A coiled-coil helix gives a binder no deep pocket to fill. The stretch in question, on a coiled coil domain-containing protein from Gammaproteobacteria, mixes charged side chains with histidines and a few hydrophobic residues. A nanobody has to cover enough of that surface to hold on while compensating the polar groups it takes out of water.

Target sequence: MEQSMNDIKVRIEEMLKELKQERDELHVKLHLAKMETSEEWQKLETKLANFESKARELGGATADASRDMGAAAKLLGEEIRDGFKKITRHF

Starting nanobody: EVQLQASGGGLVQAGGSLRLSCAASRSSVSIGVMGWYRQAPGKQRELVASIGYTGYTAYPDSVKGRFAISRDNAENTVYLQMNSLKPEDTAVYYCNTITYDFQEFWGQGTQVTVSS

The predicted pose of the binder on its target:
Amino acid sequence: MEQSMNDIKVRIEEMLKELKQERDELHVKLHLAKMETSEEWQKLETKLANFESKARELGGATADASRDMGAAAKLLGEEIRDGFKKITRHF
Amino acid sequence: EVQLQASGGGLVQAGGSLRLSCAASRSSVSIGVMGWYRQAPGKQRELVASIGYTGYTAYPDSVKGRFAISRDNAENTVYLQMNSLKPEDTAVYYCNTITYDFQEFWGQGTQVTVSS
């Protein structure tokens, strides 16, 4: 119970780190390929900023709020991950 | 505002090595990708190495295996190790940084001359 709430906070922090790493790799690849930013890329950057904000709020949330906030953050993180994969497939 | 200072250029014999460095000024902007470009007289400027904040690197085929980029995030400094240098590598070398919102900042160039 207490451990499961800590697990969701840890999982969301790990997802944030992974998404930032994926963004970094894609940024380098776009740079090398001389590809310009796209509307899709800019939307994903905005979503990642929102995900980071949600992760920060989760750290201060109560146990009940953490369950709902964690579920919402996880869905957003998965959406961002899928978006990065779609852009990466153009390489 | 990011200011960049490149250094380490000079004259070197073919087959030799040279290490360039470029320090970015302390800034509140989020520095993302850092890179090295070169421009020979009468030629277009070309990217020769790119590195992301987490250390992911990429190179064009012309220098792959000979050049290595690295960075020190604590010092906001990027390095270019150039090995097996050829006269064709003679150029002014520039460093740059691209923020996560794709603003570009450029440093002053440093001359690299490779003699045969």

Numbering runs sequentially along each chain, not by an antibody scheme. All structures and outcomes here are computed: a prediction decides each comparison, and nothing has been assayed. The starting nanobody, our first running best, has no reliably modelled binding position.

## Round 1: Y56S

With Y56S in CDR2, predicted target binding is diminished. A large aromatic side chain gives way to a small polar one, but neither version docks convincingly, so no particular contact can be blamed.

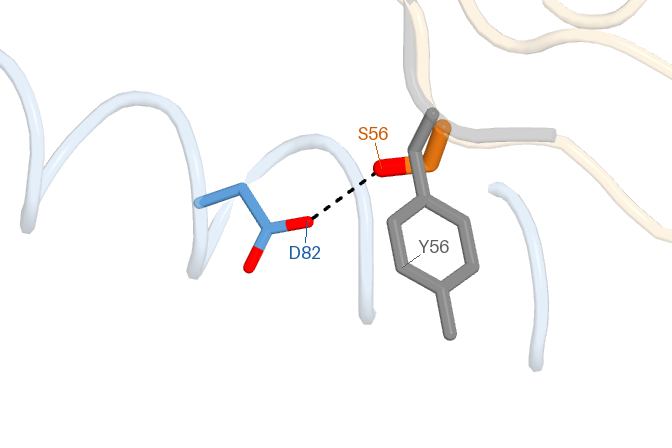
Y56S near target D82, with the old binder laid onto the new pose; in close-ups the old side chain is gray, the new one orange and target residues blue. Here and below, any dashes link polar atoms that lie close in one sampled model; the text follows the consensus of the predictions, so the two can differ.

## Round 2: V33H+Y53R

If the binder is changed by V33H+Y53R, it is expected to bind less strongly. The pair adds an imidazole to CDR1 and a positive charge to CDR2. The pose remains uncertain, and their effects cannot be separated.

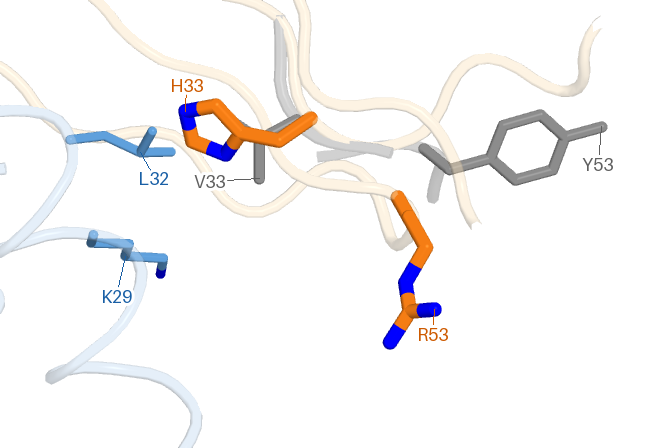
V33H+Y53R with target K29 and L32, the old binder laid onto the new pose.

## Round 3: G52L+T54V

In the G52L+T54V variant, the modelled hold on the target is weaker. CDR2 gains bulk and loses a hydroxyl, but without a trustworthy pose we cannot tell which matters.

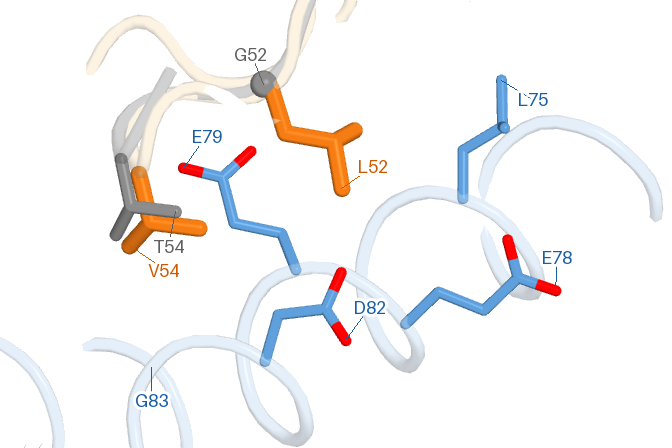
G52L+T54V with target L75, E78, E79, D82 and G83, the old binder laid onto the new pose.

## Round 4: Y100F

Y100F leaves predicted binding about the same. Removing this CDR3 hydroxyl from a binder that still has no settled position tells us little, and we keep the starting design.

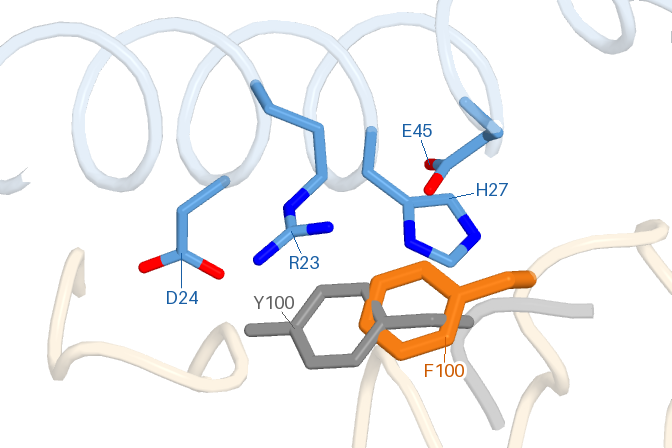
Y100F with target R23, D24, H27 and E45.

## Round 5: F102Y

Given F102Y, the binder is expected to bind less strongly. This adds a hydroxyl to a CDR3 ring, and there are no dependable contacts to explain the cost.

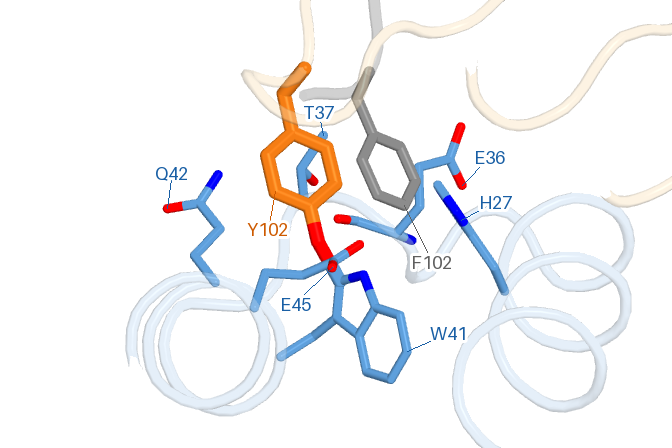
F102Y with target H27, E36, T37, W41, Q42 and E45.

## Round 6: Y59H

In the Y59H variant, the computed hold is weaker. The CDR2 ring becomes smaller and more polar, while the docking stays too uncertain to interpret.

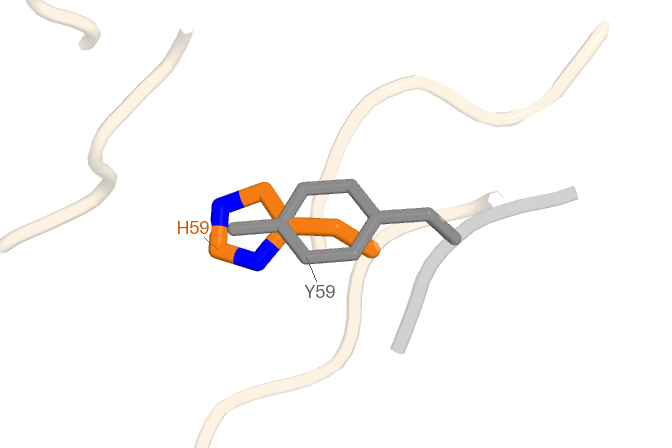
Y59H, with no target residue close enough to draw.

## Round 7: N96Q

With N96Q, predicted binding falls. The amide at the base of CDR3 reaches one methylene further, but neither form yields a credible complex.

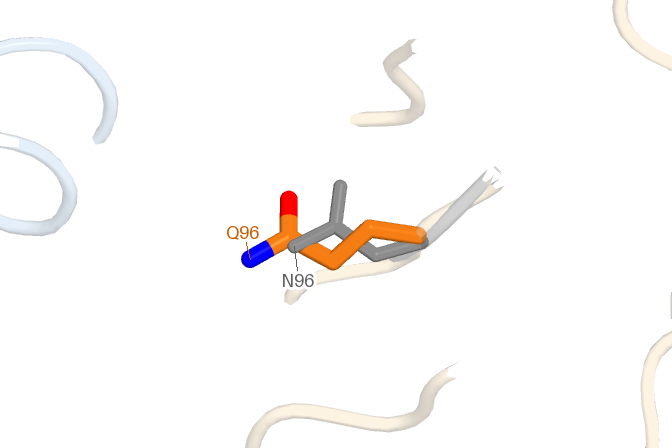
N96Q, the old binder laid onto the new pose, with no target residue close enough to draw.

## Round 8: A58D

Changed by A58D, the binder is expected to bind less strongly. A carboxylate replaces a methyl group in CDR2, again with no reliable pose to show why it hurts. The starting design is still the running best.

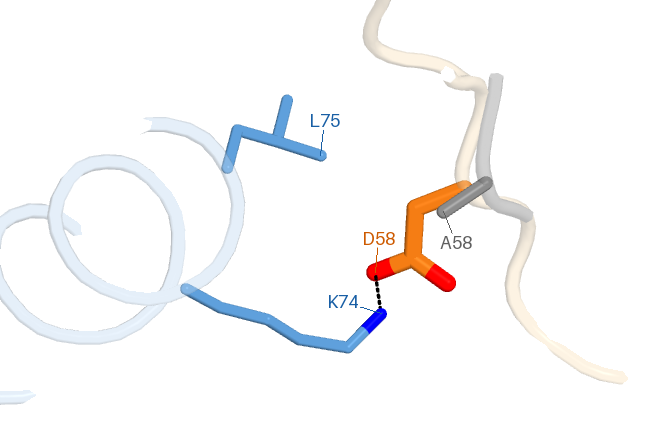
A58D with target K74 and L75, the old binder laid onto the new pose.

## Round 9: I98E

In the I98E variant, the predicted hold is stronger, and this becomes the running best. With isoleucine in this CDR3 position the binder had no defined placement; now it docks, with E98 hydrogen bonding to target H27. A carboxylate is a good acceptor for an imidazole NH, and such a directional bond plausibly helps fix the loop against the helix.

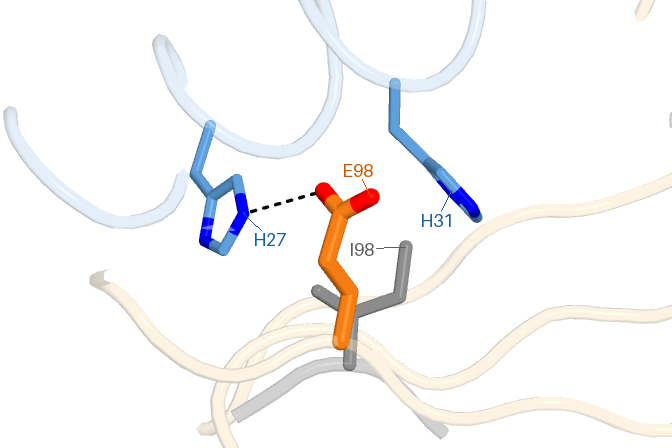
I98E with target H27 and H31.

## Round 10: G32R

Adding G32R sharply diminishes predicted binding. Binder G32, in CDR1, only grazes target H27, and with arginine there the pose is no longer reliable. The likely reading is that a long, positive side chain cannot be accommodated so close to that histidine, though losing glycine's backbone freedom could also contribute.

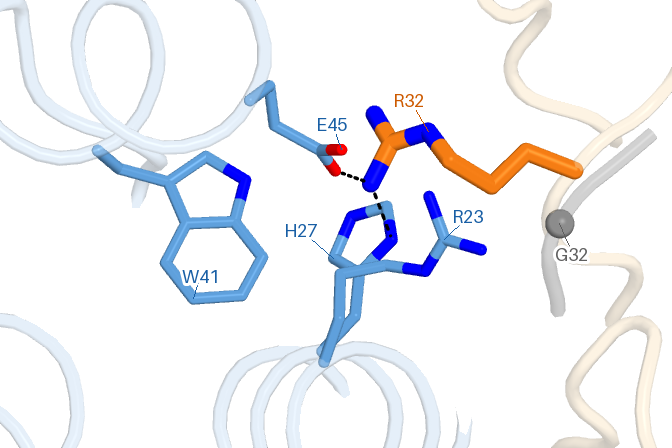
G32R with target R23, H27, W41 and E45.

## Round 11: F102D

With F102D, the binder is expected to bind less strongly. Binder F102 lies against target H27, L30, E36, T37 and W41, whereas aspartate reaches only T37, which it touches and hydrogen bonds. The bonds from binder E98 to target H27 and from the binder Y100 backbone to target W41 also disappear. The ring seems to brace the rest of CDR3, and one new polar contact does not replace it.

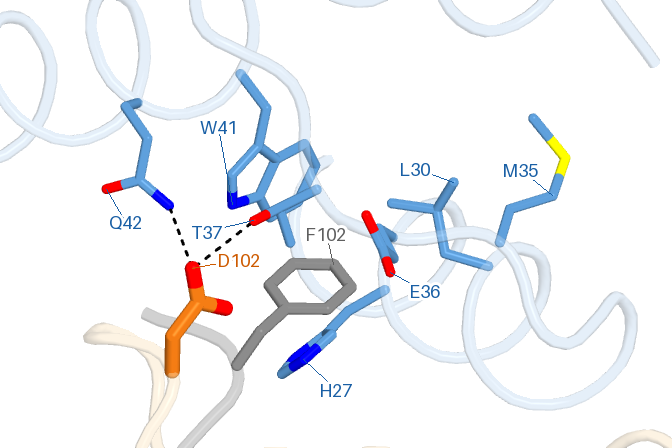
F102D with target H27, L30, M35, E36, T37, W41 and Q42.

## Round 12: F102Y

In the F102Y variant, now built on I98E, the modelled hold is weaker. Tyrosine keeps target T37 and W41 but trades H27, L30 and E36 for Q42 and E45. Its hydroxyl probably fits poorly where the phenyl ring sat, shifting the side chain toward more polar neighbours. Being aromatic is apparently not enough here.

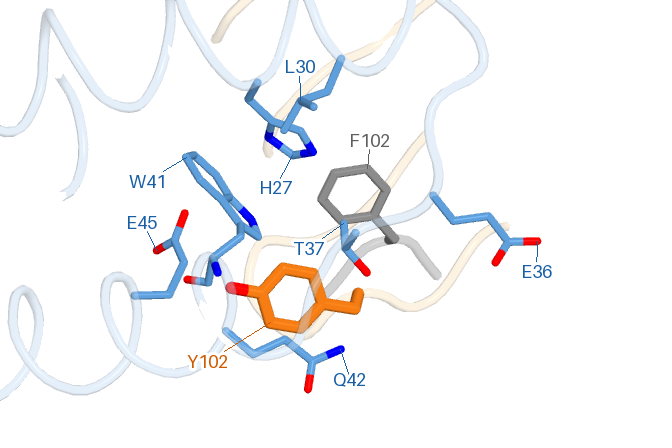
F102Y with target H27, L30, E36, T37, W41, Q42 and E45.

## Round 13: Y100F

Y100F, this time alongside I98E, diminishes predicted binding. Binder Y100 rests against target R23, H27 and E45 and hydrogen bonds to D24. Phenylalanine keeps R23, E45 and the backbone bond to W41 but loses D24 and H27, and a new bond from binder N96 to target H31 does not compensate. The same change was neutral in round 4, presumably because the hydroxyl pays off only once the loop is seated.

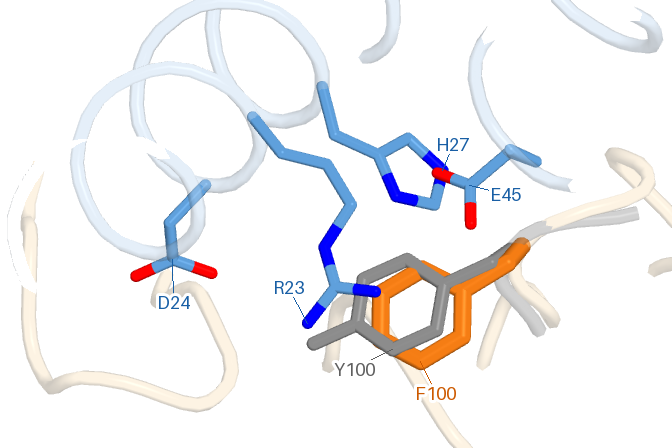
Y100F with target R23, D24, H27 and E45.

## Round 14: E98L

If changed by E98L, the binder is expected to bind less strongly. Leucine lies against target H27 and H31 but cannot make glutamate's hydrogen bond to H27. Both leucine and the original isoleucine trail glutamate, which suggests that these histidines want a polar partner more than a hydrophobic cover. The I98E design remains the running best.

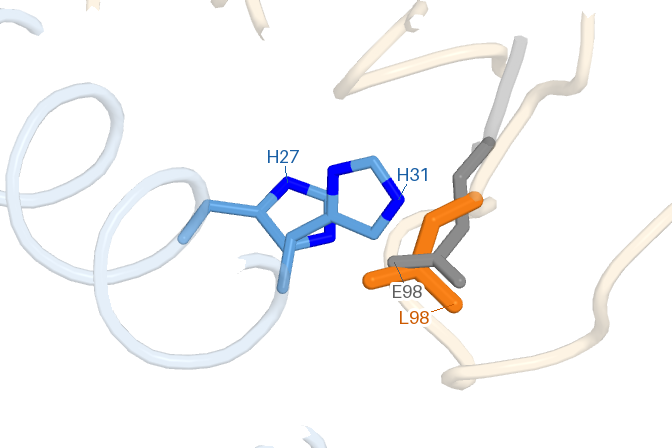
E98L with target H27 and H31.

## Round 15: A58L

In the A58L variant, the predicted hold is stronger, and we carry it forward with I98E. Alanine scarcely reaches target V28 and L32, while leucine packs against both. Covering that hydrophobic patch is a plausible source of the gain, and a carboxylate like the one tried in round 8 would suit it poorly.

The surroundings shift too. Target H31 gains hydrogen bonds from binder N96 and E98, while losing its bond to binder S50 and its packing with L47. Binder T54 gives up a bond to target Q21 and settles against K20. Some of the benefit may come from this rearrangement.

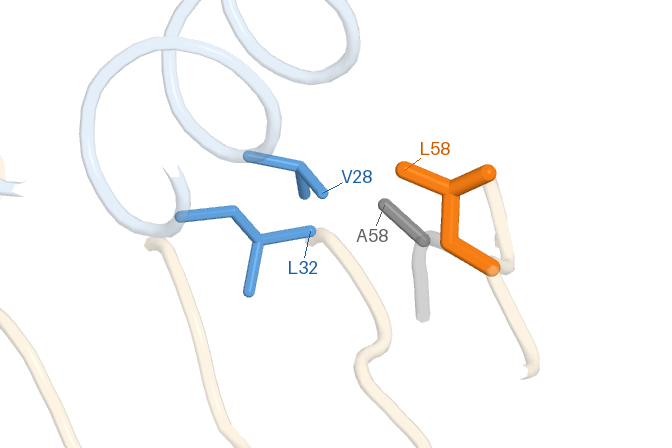
A58L with target V28 and L32.

## Round 16: V33I+G52A

With V33I+G52A, predicted binding is enhanced, and both changes join the running best. Binder I33 meets the same target residues as valine did, H27, V28 and H31, with one more carbon. Binder G52 only brushed target D24 and V28, whereas alanine packs against D24. Binder Y100 also gains packing with D24, and T54 loses its contact with target Q21.

This looks like a snugger fit from small additions of volume, though neither change can be credited alone. The larger substitutions at these positions in rounds 2 and 3 came with other changes and in an undocked binder, so they set no firm size limit.

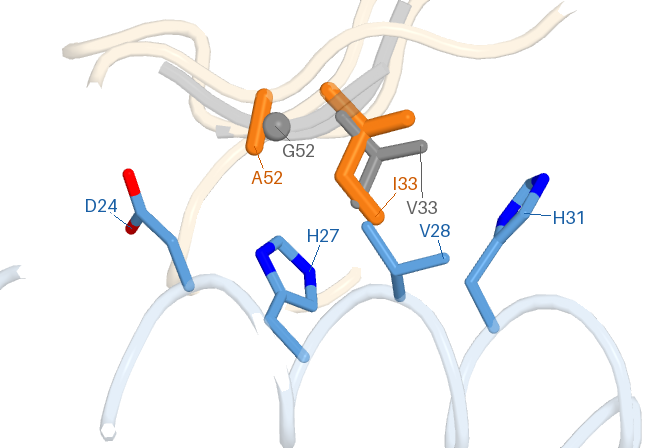
V33I+G52A with target D24, H27, V28 and H31.

## Round 17: Y100K

Given Y100K, the binder is expected to bind far less strongly. In the running best, Y100 hydrogen bonds to target R23 and D24, packs against both as well as H27 and E45, and bonds to W41 through its backbone. With lysine, no dependable pose remains. Although D24 and E45 might seem to invite a positive charge, R23 is there too, and a flexible amine probably cannot replace a flat ring with a hydroxyl at its tip.

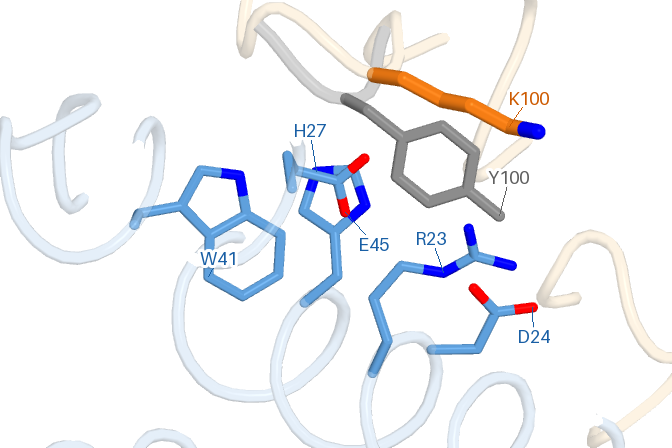
Y100K with target R23, D24, H27, W41 and E45, the variant laid onto the earlier design's pose.

## What this target wants

The best design overall is V33I+G52A+A58L+I98E, from round 16. It has a confidently modelled interface and is predicted to bind far better than the start.

Final nanobody: EVQLQASGGGLVQAGGSLRLSCAASRSSVSIGIMGWYRQAPGKQRELVASIAYTGYTLYPDSVKGRFAISRDNAENTVYLQMNSLKPEDTAVYYCNTETYDFQEFWGQGTQVTVSS

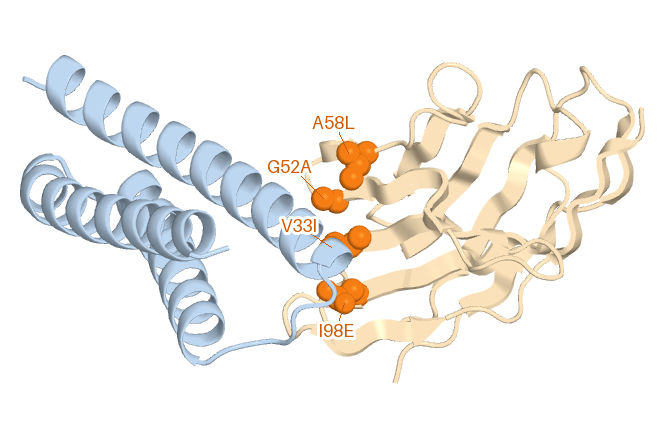
The whole final complex, with the target pale blue, the binder pale orange and side chains that differ from the start as orange spheres.

The predictions favor a CDR3 with three distinct side chains. Binder position 98 wants glutamate, which hydrogen bonds to target H27 and H31, helped by the binder T99 backbone at H27 and framework Y37 at H31. Position 100 wants tyrosine, with its ring for packing and its hydroxyl for the polar patch at target R23 and D24. Position 102 wants phenylalanine, lying against target H27, L30, M35, E36, T37 and W41.

Around that core, they favor modest hydrophobic additions: leucine at binder 58, toward target V28 and L32, and isoleucine at 33 together with alanine at 52. The rest of CDR2 follows the helix, with the Y53 backbone and T54 hydrogen bonding to target D24, and Y56 resting on target E25 and V28.

They disfavor an aliphatic residue at binder 98, removing the hydroxyl at 100, and tyrosine or aspartate at 102. The largest predicted losses come from long, positive side chains, arginine at 32 and lysine at 100, despite the acidic residues on this face of the target.